Designing an antibody Fv against an HPr domain-containing protein

How does an antibody grip a surface where small greasy side chains and exposed backbone lie between charges of both signs? That is the problem posed by this site on an HPr domain-containing protein from Eubacteriales.

The target sequence is: MITKKMFSTINEIQQIQRLASVCPEPVGIHSEDGSIIIDAKSYIGMYAIDFRRPVCIVTESKEFHEAIRDIGKTITD

The starting Fv is: VH: QVQLVQSGAEVKKPGASVKVSCKASGYDVLDDAIHWVRQAPGQGLEWMGRIIPEFDLIKYAPRLQDRVTMTRDTSTSTVYMELSSLRSEDTAVYYCARQLNQDGLDYWGQGTTVTVSS VL: DVVMTQSPLSLPVTLGQPASISCKSSQSLLHSDGITLLHWFQQRPGQSPRRLIYKVSNRASGVPDRFSGSGSGTDFTLKISRVEAEDVGVYYCMQMKQFPFTFGQGTRLEIK

Structure prediction before any mutation:
Amino acid sequence: MITKKMFSTINEIQQIQRLASVCPEPVGIHSEDGSIIIDAKSYIGMYAIDFRRPVCIVTESKEFHEAIRDIGKTITD
Amino acid sequence: QVQLVQSGAEVKKPGASVKVSCKASGYDVLDDAIHWVRQAPGQGLEWMGRIIPEFDLIKYAPRLQDRVTMTRDTSTSTVYMELSSLRSEDTAVYYCARQLNQDGLDYWGQGTTVTVSS
Amino acid sequence: DVVMTQSPLSLPVTLGQPASISCKSSQSLLHSDGITLLHWFQQRPGQSPRRLIYKVSNRASGVPDRFSGSGSGTDFTLKISRVEAEDVGVYYCMQMKQFPFTFGQGTRLEIK
């Protein structure tokens, strides 16, 4: 399951990390072009991705995708 | 110093409801997940559910989902567990516990004894 | 539901001797990222549970190094290298891989 997001603030990115840290399932963040893949539970990994561009949230957790609905903006094609 | 302080013991009749509070100090309860776990006399531990207060995100144990409600009050760093339609088998000590990251339940409240008797 | 089965349920041990507690899950606790969400708790008489071991083998802060955890997949073990009087209590394993989260039945450790 994949949700494309655009984040506007550092607080939104920190919310994603805090939520991921207690999620049982793995949570990945993929750069827009797919060249960078990080673990959303890794604080250091969050430095590797450019959040000024849209990112893809990749996880099997339905709960996680529902919870992030109102964090940042969901990008639809 | 992290602490979870729970409300005091309760005695209830069958069919009533009980609401147990769990107040966090030494950290903001909004930063982590809070779990509720109960233990009937002489028995093991039973997971009841988990709330993530920052997101008001709740997961209930399926056996209890029709009777349990978890809420939070962000202004007082407090979470609540309410169990309705009480039965004698609900007699137990009720614990709240903090989940930090993937590292299990690192702090536990002192427990709240709930006795259901006719 | 993931069923967690502990053995033995009662464990009398002589002071200074080793103790070993088995915990088996009805399905694998390994996630695709290589993390295994299996934790151990100690409950001393009259007290709340406390965390001993998290993620199979990591000792919690303040837990003596005579406690160790091991295992993978479905089979896990908690070991106490030399049992002390303060180790009396009930030990629980817990899985936090999938909802609902579940505990083993508990292992009561006593000094004989």

Every structure and outcome here comes from computer prediction, not measurement. Binder residues carry the label VH or VL, unlabelled residues belong to the target, and numbering runs sequentially along each chain.

In the starting design, our first lead, CDR-H2 meets the target's helices, CDR-H3 reaches the backbone on either side of target Val22, and VL gathers around a loop at target Pro24.

Round 1. Does VH R50E/I52V make this binder stickier to the target? Prediction: No, far less sticky. In CDR-H2, VH Arg50 forms a salt bridge with Glu63 and VH Ile52 rests on Val22. The variant has no reliable bound structure. Facing one acid with another plausibly repels, and valine offers less surface, but the two effects cannot be separated.

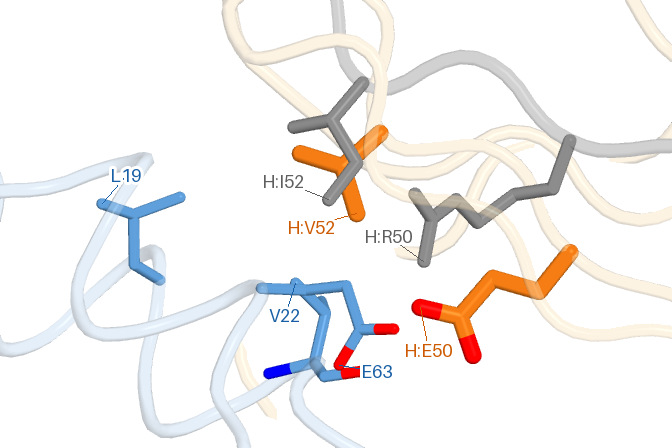
VH R50E/I52V near target Leu19, Val22 and Glu63, with old side chains grey, new ones orange and target residues blue. Dashes in these pictures mark polar contacts in a single prediction; the discussion ignores those that don't recur across predictions.

Round 2. Is binding impaired by VH A33M/VL M96W? Prediction: Yes, severely. VH Ala33 in CDR-H1 sits against Val22, while VL Met96 in CDR-L3 only grazes Pro24. Both side chains grow, so crowding is a reasonable guess, though the new complex is too uncertain to show it.

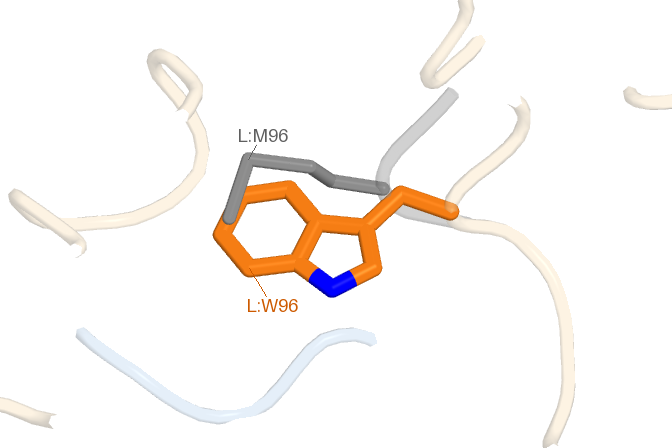
VL M96W, with no target residue close enough to draw.

Round 3. Would VH A33V/E54H hurt how this binder sticks? Prediction: Yes, badly. Histidine removes the CDR-H2 acid that pairs with Arg18, and valine adds a branch beside Val22. No trustworthy placement emerges, and either mutation could be responsible.

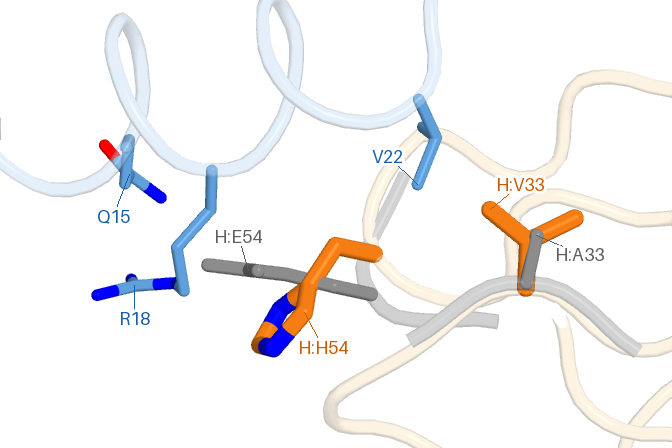
VH A33V/E54H laid onto the earlier design's pose, with target Gln15, Arg18 and Val22.

Round 4. Does VH L57Y favour binding or disfavour it? Prediction: It strongly disfavours it. This CDR-H2 leucine lies against Glu63 and Ala67. With tyrosine the binding arrangement is unresolved; perhaps a long, rigid ring cannot fit so near the helix.

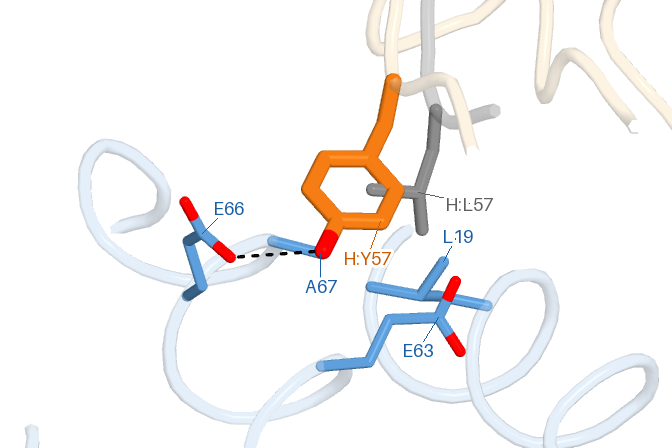
VH L57Y beside target Leu19, Glu63, Glu66 and Ala67.

Round 5. Had the current lead carried VH F55Y, would it hold the target more firmly? Prediction: No, much less firmly. The CDR-H2 phenylalanine covers Gln15, Leu19 and Ile71; tyrosine keeps only the last two. Meanwhile, VH Gln102 trades its hydrogen bonds to the Ser21 and Cys23 backbone for a backbone-to-backbone bond with Ser21. Accommodating the hydroxyl may therefore disturb another loop.

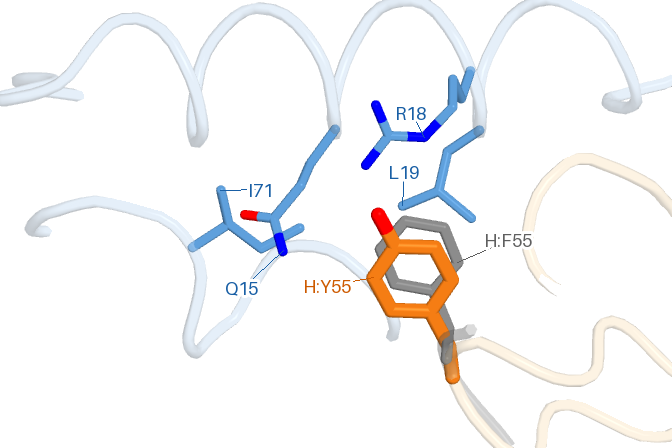
VH F55Y among target Gln15, Arg18, Leu19 and Ile71.

Round 6. How does VH L57H alter the interaction? Prediction: It is greatly diminished. Leucine's fit against Glu63 and Ala67 gives way to an uncertain complex. Histidine and tyrosine are both flat and more polar than leucine, which suggests a preference for an aliphatic side chain.

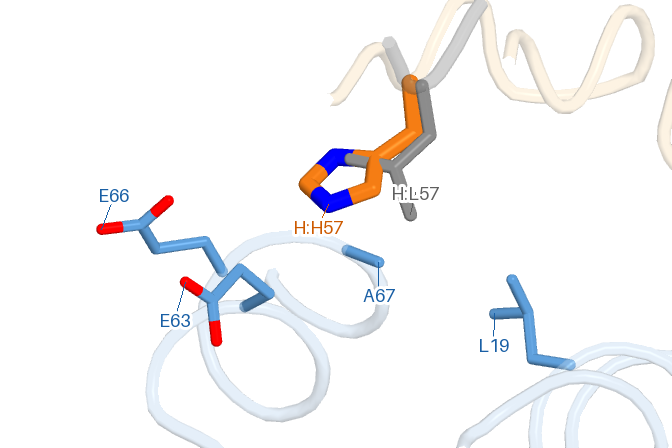
VH L57H beside target Leu19, Glu63, Glu66 and Ala67.

Round 7. Does VH F55N make the binder stickier? Prediction: No, far less sticky. The new contacts cannot be assigned, but small, polar asparagine probably cannot replace a phenyl ring over hydrophobic Leu19 and Ile71.

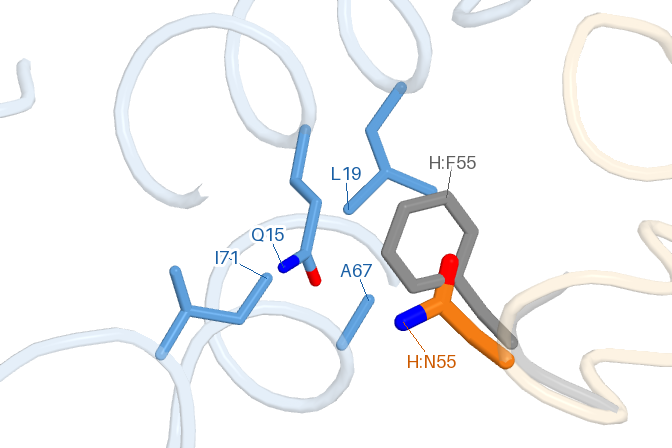
VH F55N with target Gln15, Leu19, Ala67 and Ile71.

Round 8. Is binding impaired by VL D33M? Prediction: Yes, severely. This CDR-L1 aspartate leans on Pro26. Methionine might seem a natural partner for proline, yet the variant finds no dependable position on the target. Aspartate's short length or its charge may matter; the contact alone does not tell us.

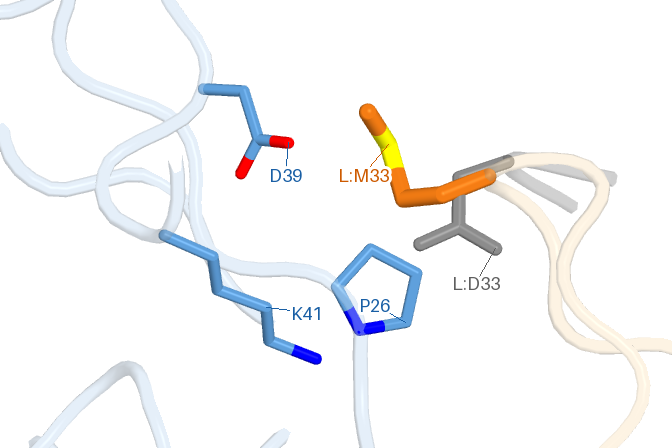
VL D33M laid onto the earlier design's pose, with target Pro26, Asp39 and Lys41.

Round 9. Would VH Q102Y hurt how the binder sticks? Prediction: Yes, considerably. This CDR-H3 glutamine hydrogen-bonds to the backbone of Ser21 and Cys23 and lies along Lys41. The variant's geometry is unsettled, but tyrosine is unlikely to reproduce an amide's closely spaced donor and acceptor.

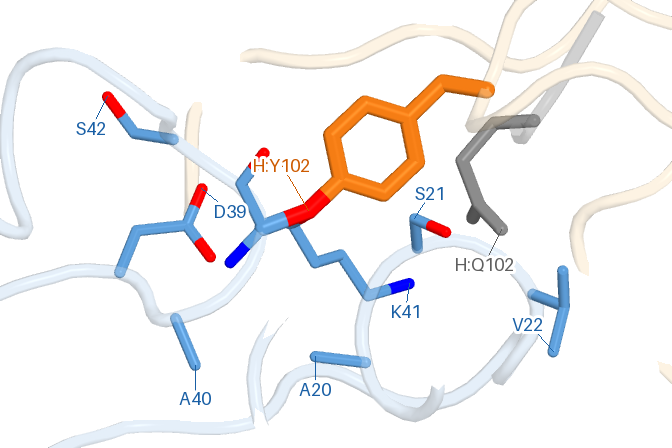
VH Q102Y near target Ala20 to Val22 and Asp39 to Ser42.

Round 10. Does VH A33L favour binding or disfavour it? Prediction: It strongly disfavours it. Alanine's methyl group meets Val22, whereas leucine yields no credible complex. With this position now changed alone, limited room is a likely explanation. The starting design remains the current lead.

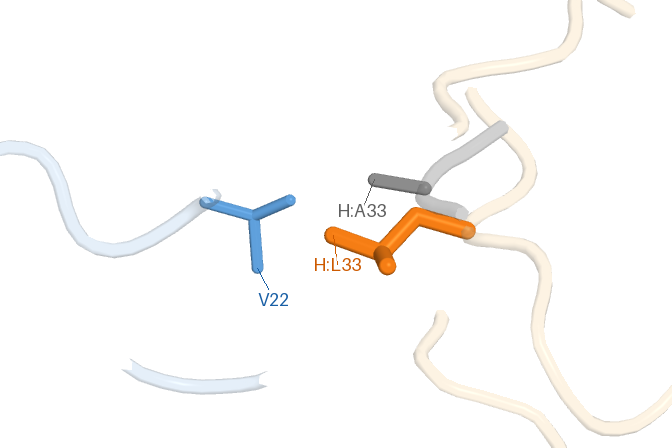
VH A33L next to target Val22.

Round 11. Had the current lead carried VL L37T/F99Y, would it hold on more firmly? Prediction: Yes, more firmly. Both original residues touch Pro24. VL Tyr99 in CDR-L3 keeps that contact, and aromatic faces generally suit proline rings, while VL Thr37 in CDR-L1 makes no lasting contact. This does not explain the gain, and neither mutation can claim it alone. Both are carried forward.

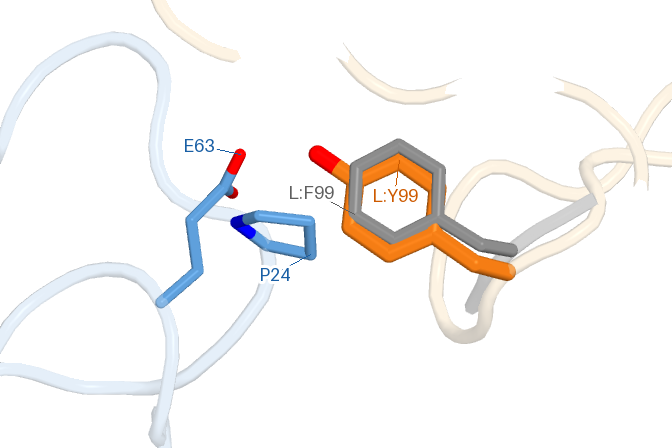
VL F99Y with target Pro24 and Glu63.

Round 12. How does VL K97Y alter the interaction? Prediction: It is enhanced. Lysine and tyrosine alike only brush Pro24, so the effect may be indirect, through the shape of CDR-L3 or the removal of a positive charge. The mutation joins the current lead.

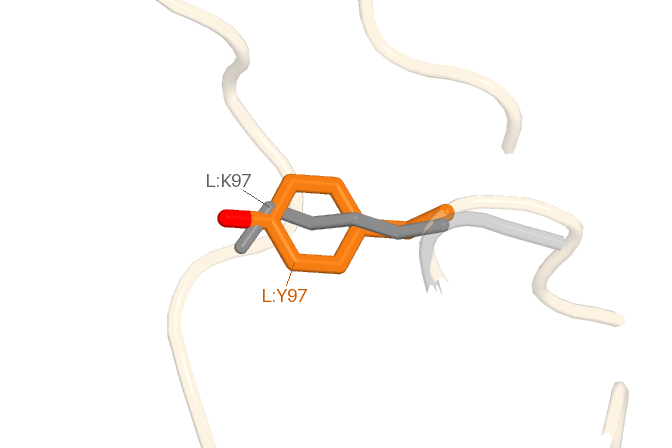
VL K97Y, with no target residue near enough to show.

Round 13. Does VL D33E/F101Y make the binder stickier? Prediction: No, far less sticky. The binder shifts, with VL Glu33 meeting Ile38 and Asp39 instead of Pro26. In CDR-L3, VL Tyr101 keeps Pro24 and adds a hydrogen bond to Glu25. CDR-H3 gains contacts too, but VH Phe55 leaves Gln15, VH Leu57 leaves Ala67, and VH Gln99 swaps its packing against Val22 for a bond to that residue's backbone. The additions apparently fail to repay the disturbed fit.

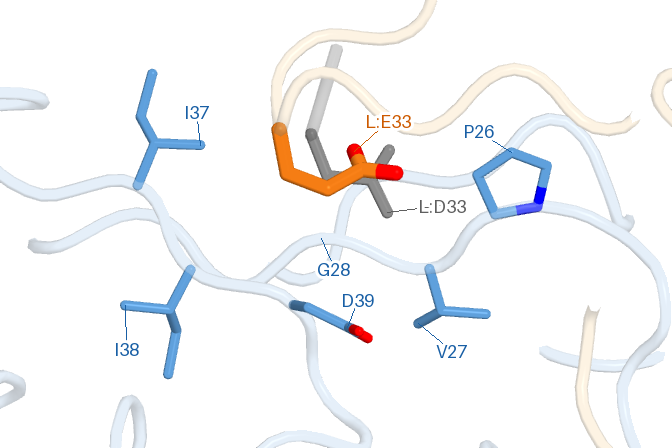
VL D33E, with the old binder laid onto the new pose, near target Pro26, Ile38 and Asp39.

Round 14. Is binding impaired by VH D32G? Prediction: Not at all; it is enhanced. This CDR-H1 position hardly reaches Val22 before or after, so contacts offer no explanation. Glycine may let the loop relax, or spare it a charge near a greasy patch. The current lead takes on this mutation.

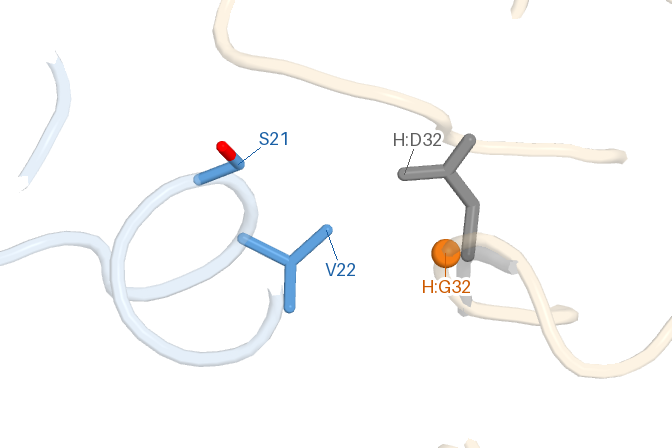
VH D32G near target Ser21 and Val22.

Round 15. Would VH A33L hurt how this updated lead sticks? Prediction: Yes, badly. Alanine now only skims Val22, and leucine makes fuller contact. However, VH Ile52 loses Val22, VH Leu57 loses Glu63, and VL Asp33 comes close to the like-charged Asp39. Leucine seems to win its place at the expense of the wider interface.

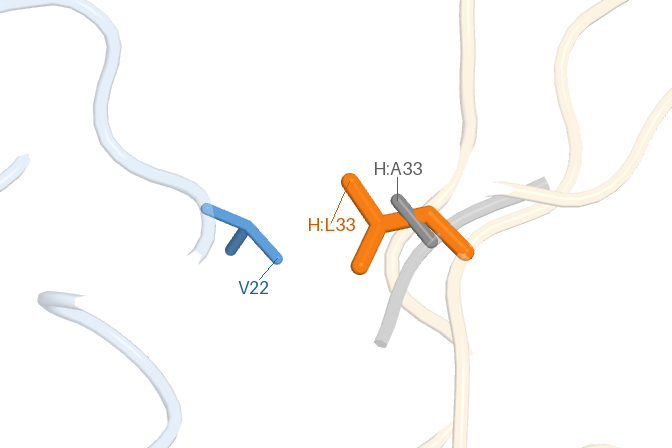
VH A33L beside target Val22.

Round 16. Does VH I58Y favour binding or disfavour it? Prediction: Neither, it seems. Either side chain at this CDR-H2 position has only marginal contact with Glu63, consistent with a peripheral role. The current lead keeps isoleucine.

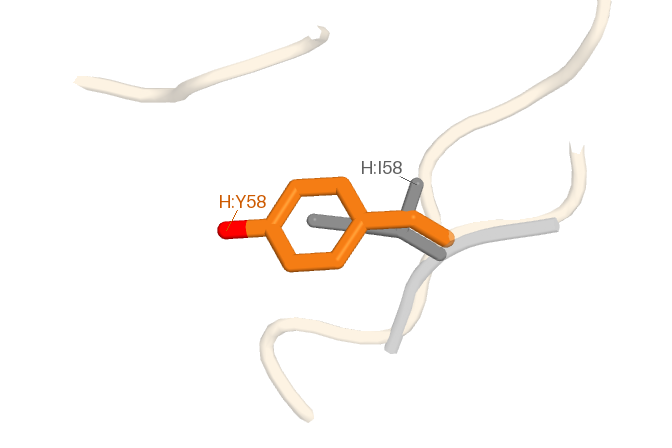
VH I58Y, with no target residue within drawing range.

Round 17. Had the current lead carried VH F55Y/Q102P, would it hold on more firmly? Prediction: No, less firmly. VH Pro102 touches Ser21 but gives up glutamine's hydrogen bonds and its contact with Lys41. VH Tyr55 retains Leu19 and Ile71 and now hydrogen-bonds to Gln15. Elsewhere, VH Asp31 gains a salt bridge with Arg18, VH Ala33 settles against Val22, and VH Ile52 reaches Leu19. These gains may soften the setback, which cannot be assigned to either mutation alone.

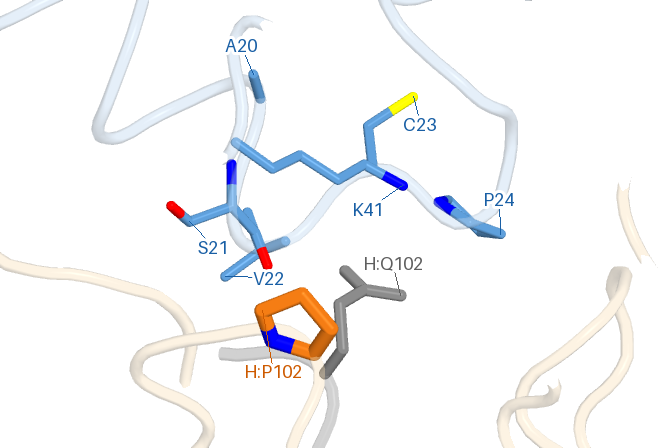
VH Q102P with target Ala20 to Pro24 and Lys41.

Round 18. How does VH Q102W/VL Y99W alter the interaction? Prediction: It is greatly diminished. One tryptophan replaces the amide that bonds to Ser21 and Cys23, and the other enlarges the ring against Pro24. The complex cannot be modelled with confidence; lost hydrogen bonds, excess bulk or both could be the cause.

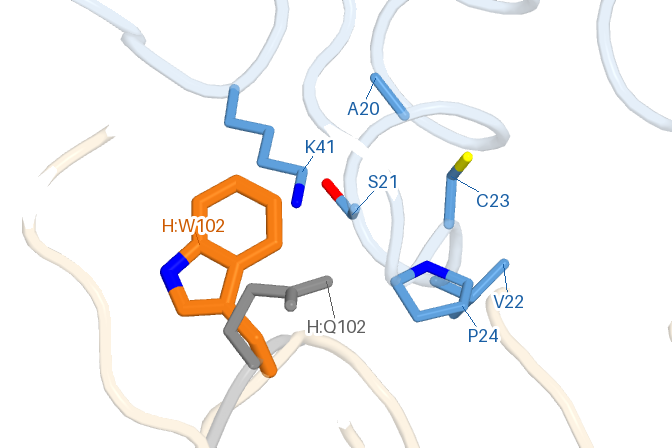
VH Q102W with target Ala20 to Pro24 and Lys41.

The best design overall is the lead from round 14, carrying VH D32G and VL L37T/K97Y/F99Y. It is predicted to bind far better than the start, with a confidently modelled interface.

Its sequence is: VH: QVQLVQSGAEVKKPGASVKVSCKASGYDVLDGAIHWVRQAPGQGLEWMGRIIPEFDLIKYAPRLQDRVTMTRDTSTSTVYMELSSLRSEDTAVYYCARQLNQDGLDYWGQGTTVTVSS VL: DVVMTQSPLSLPVTLGQPASISCKSSQSLLHSDGITTLHWFQQRPGQSPRRLIYKVSNRASGVPDRFSGSGSGTDFTLKISRVEAEDVGVYYCMQMYQYPFTFGQGTRLEIK

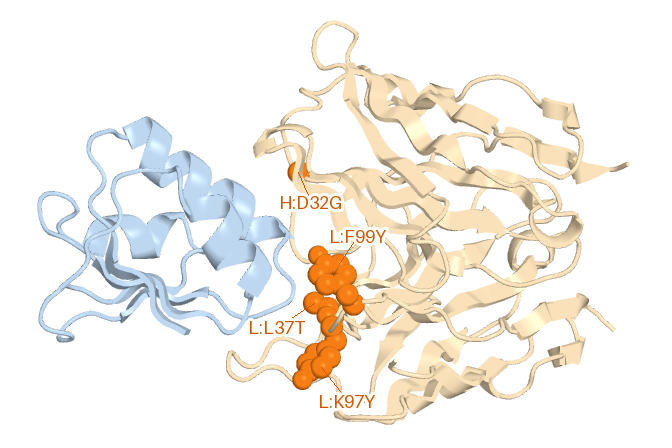
The whole final complex, with the target pale blue, the binder pale orange and side chains that differ from the start as orange spheres.

So what does this target want from a binder? On the helices, the predictions favour closely fitted nonpolar groups: VH Phe55 over Leu19 and Ile71, VH Leu57 against Ala67, and VH Ile52 on Val22, with VH Gln99 and a small VH Ala33 alongside. They favour designs that keep complementary charges, VH Arg50 for Glu63 and VH Glu54 for Arg18, although neither is tested alone. The exposed backbone suits the amide of VH Gln102. The proline loop suits the rings of VL His31, VL Tyr99 and VL Phe101 around Pro24, with short VL Asp33 beside Pro26.

The predictions argue against bulk at VH 33, polar replacements at VH 55 and VH 57, rings at VH 102 and longer side chains at VL 33. The predicted gains come with changes mostly at the margins, which leave the central contacts in place.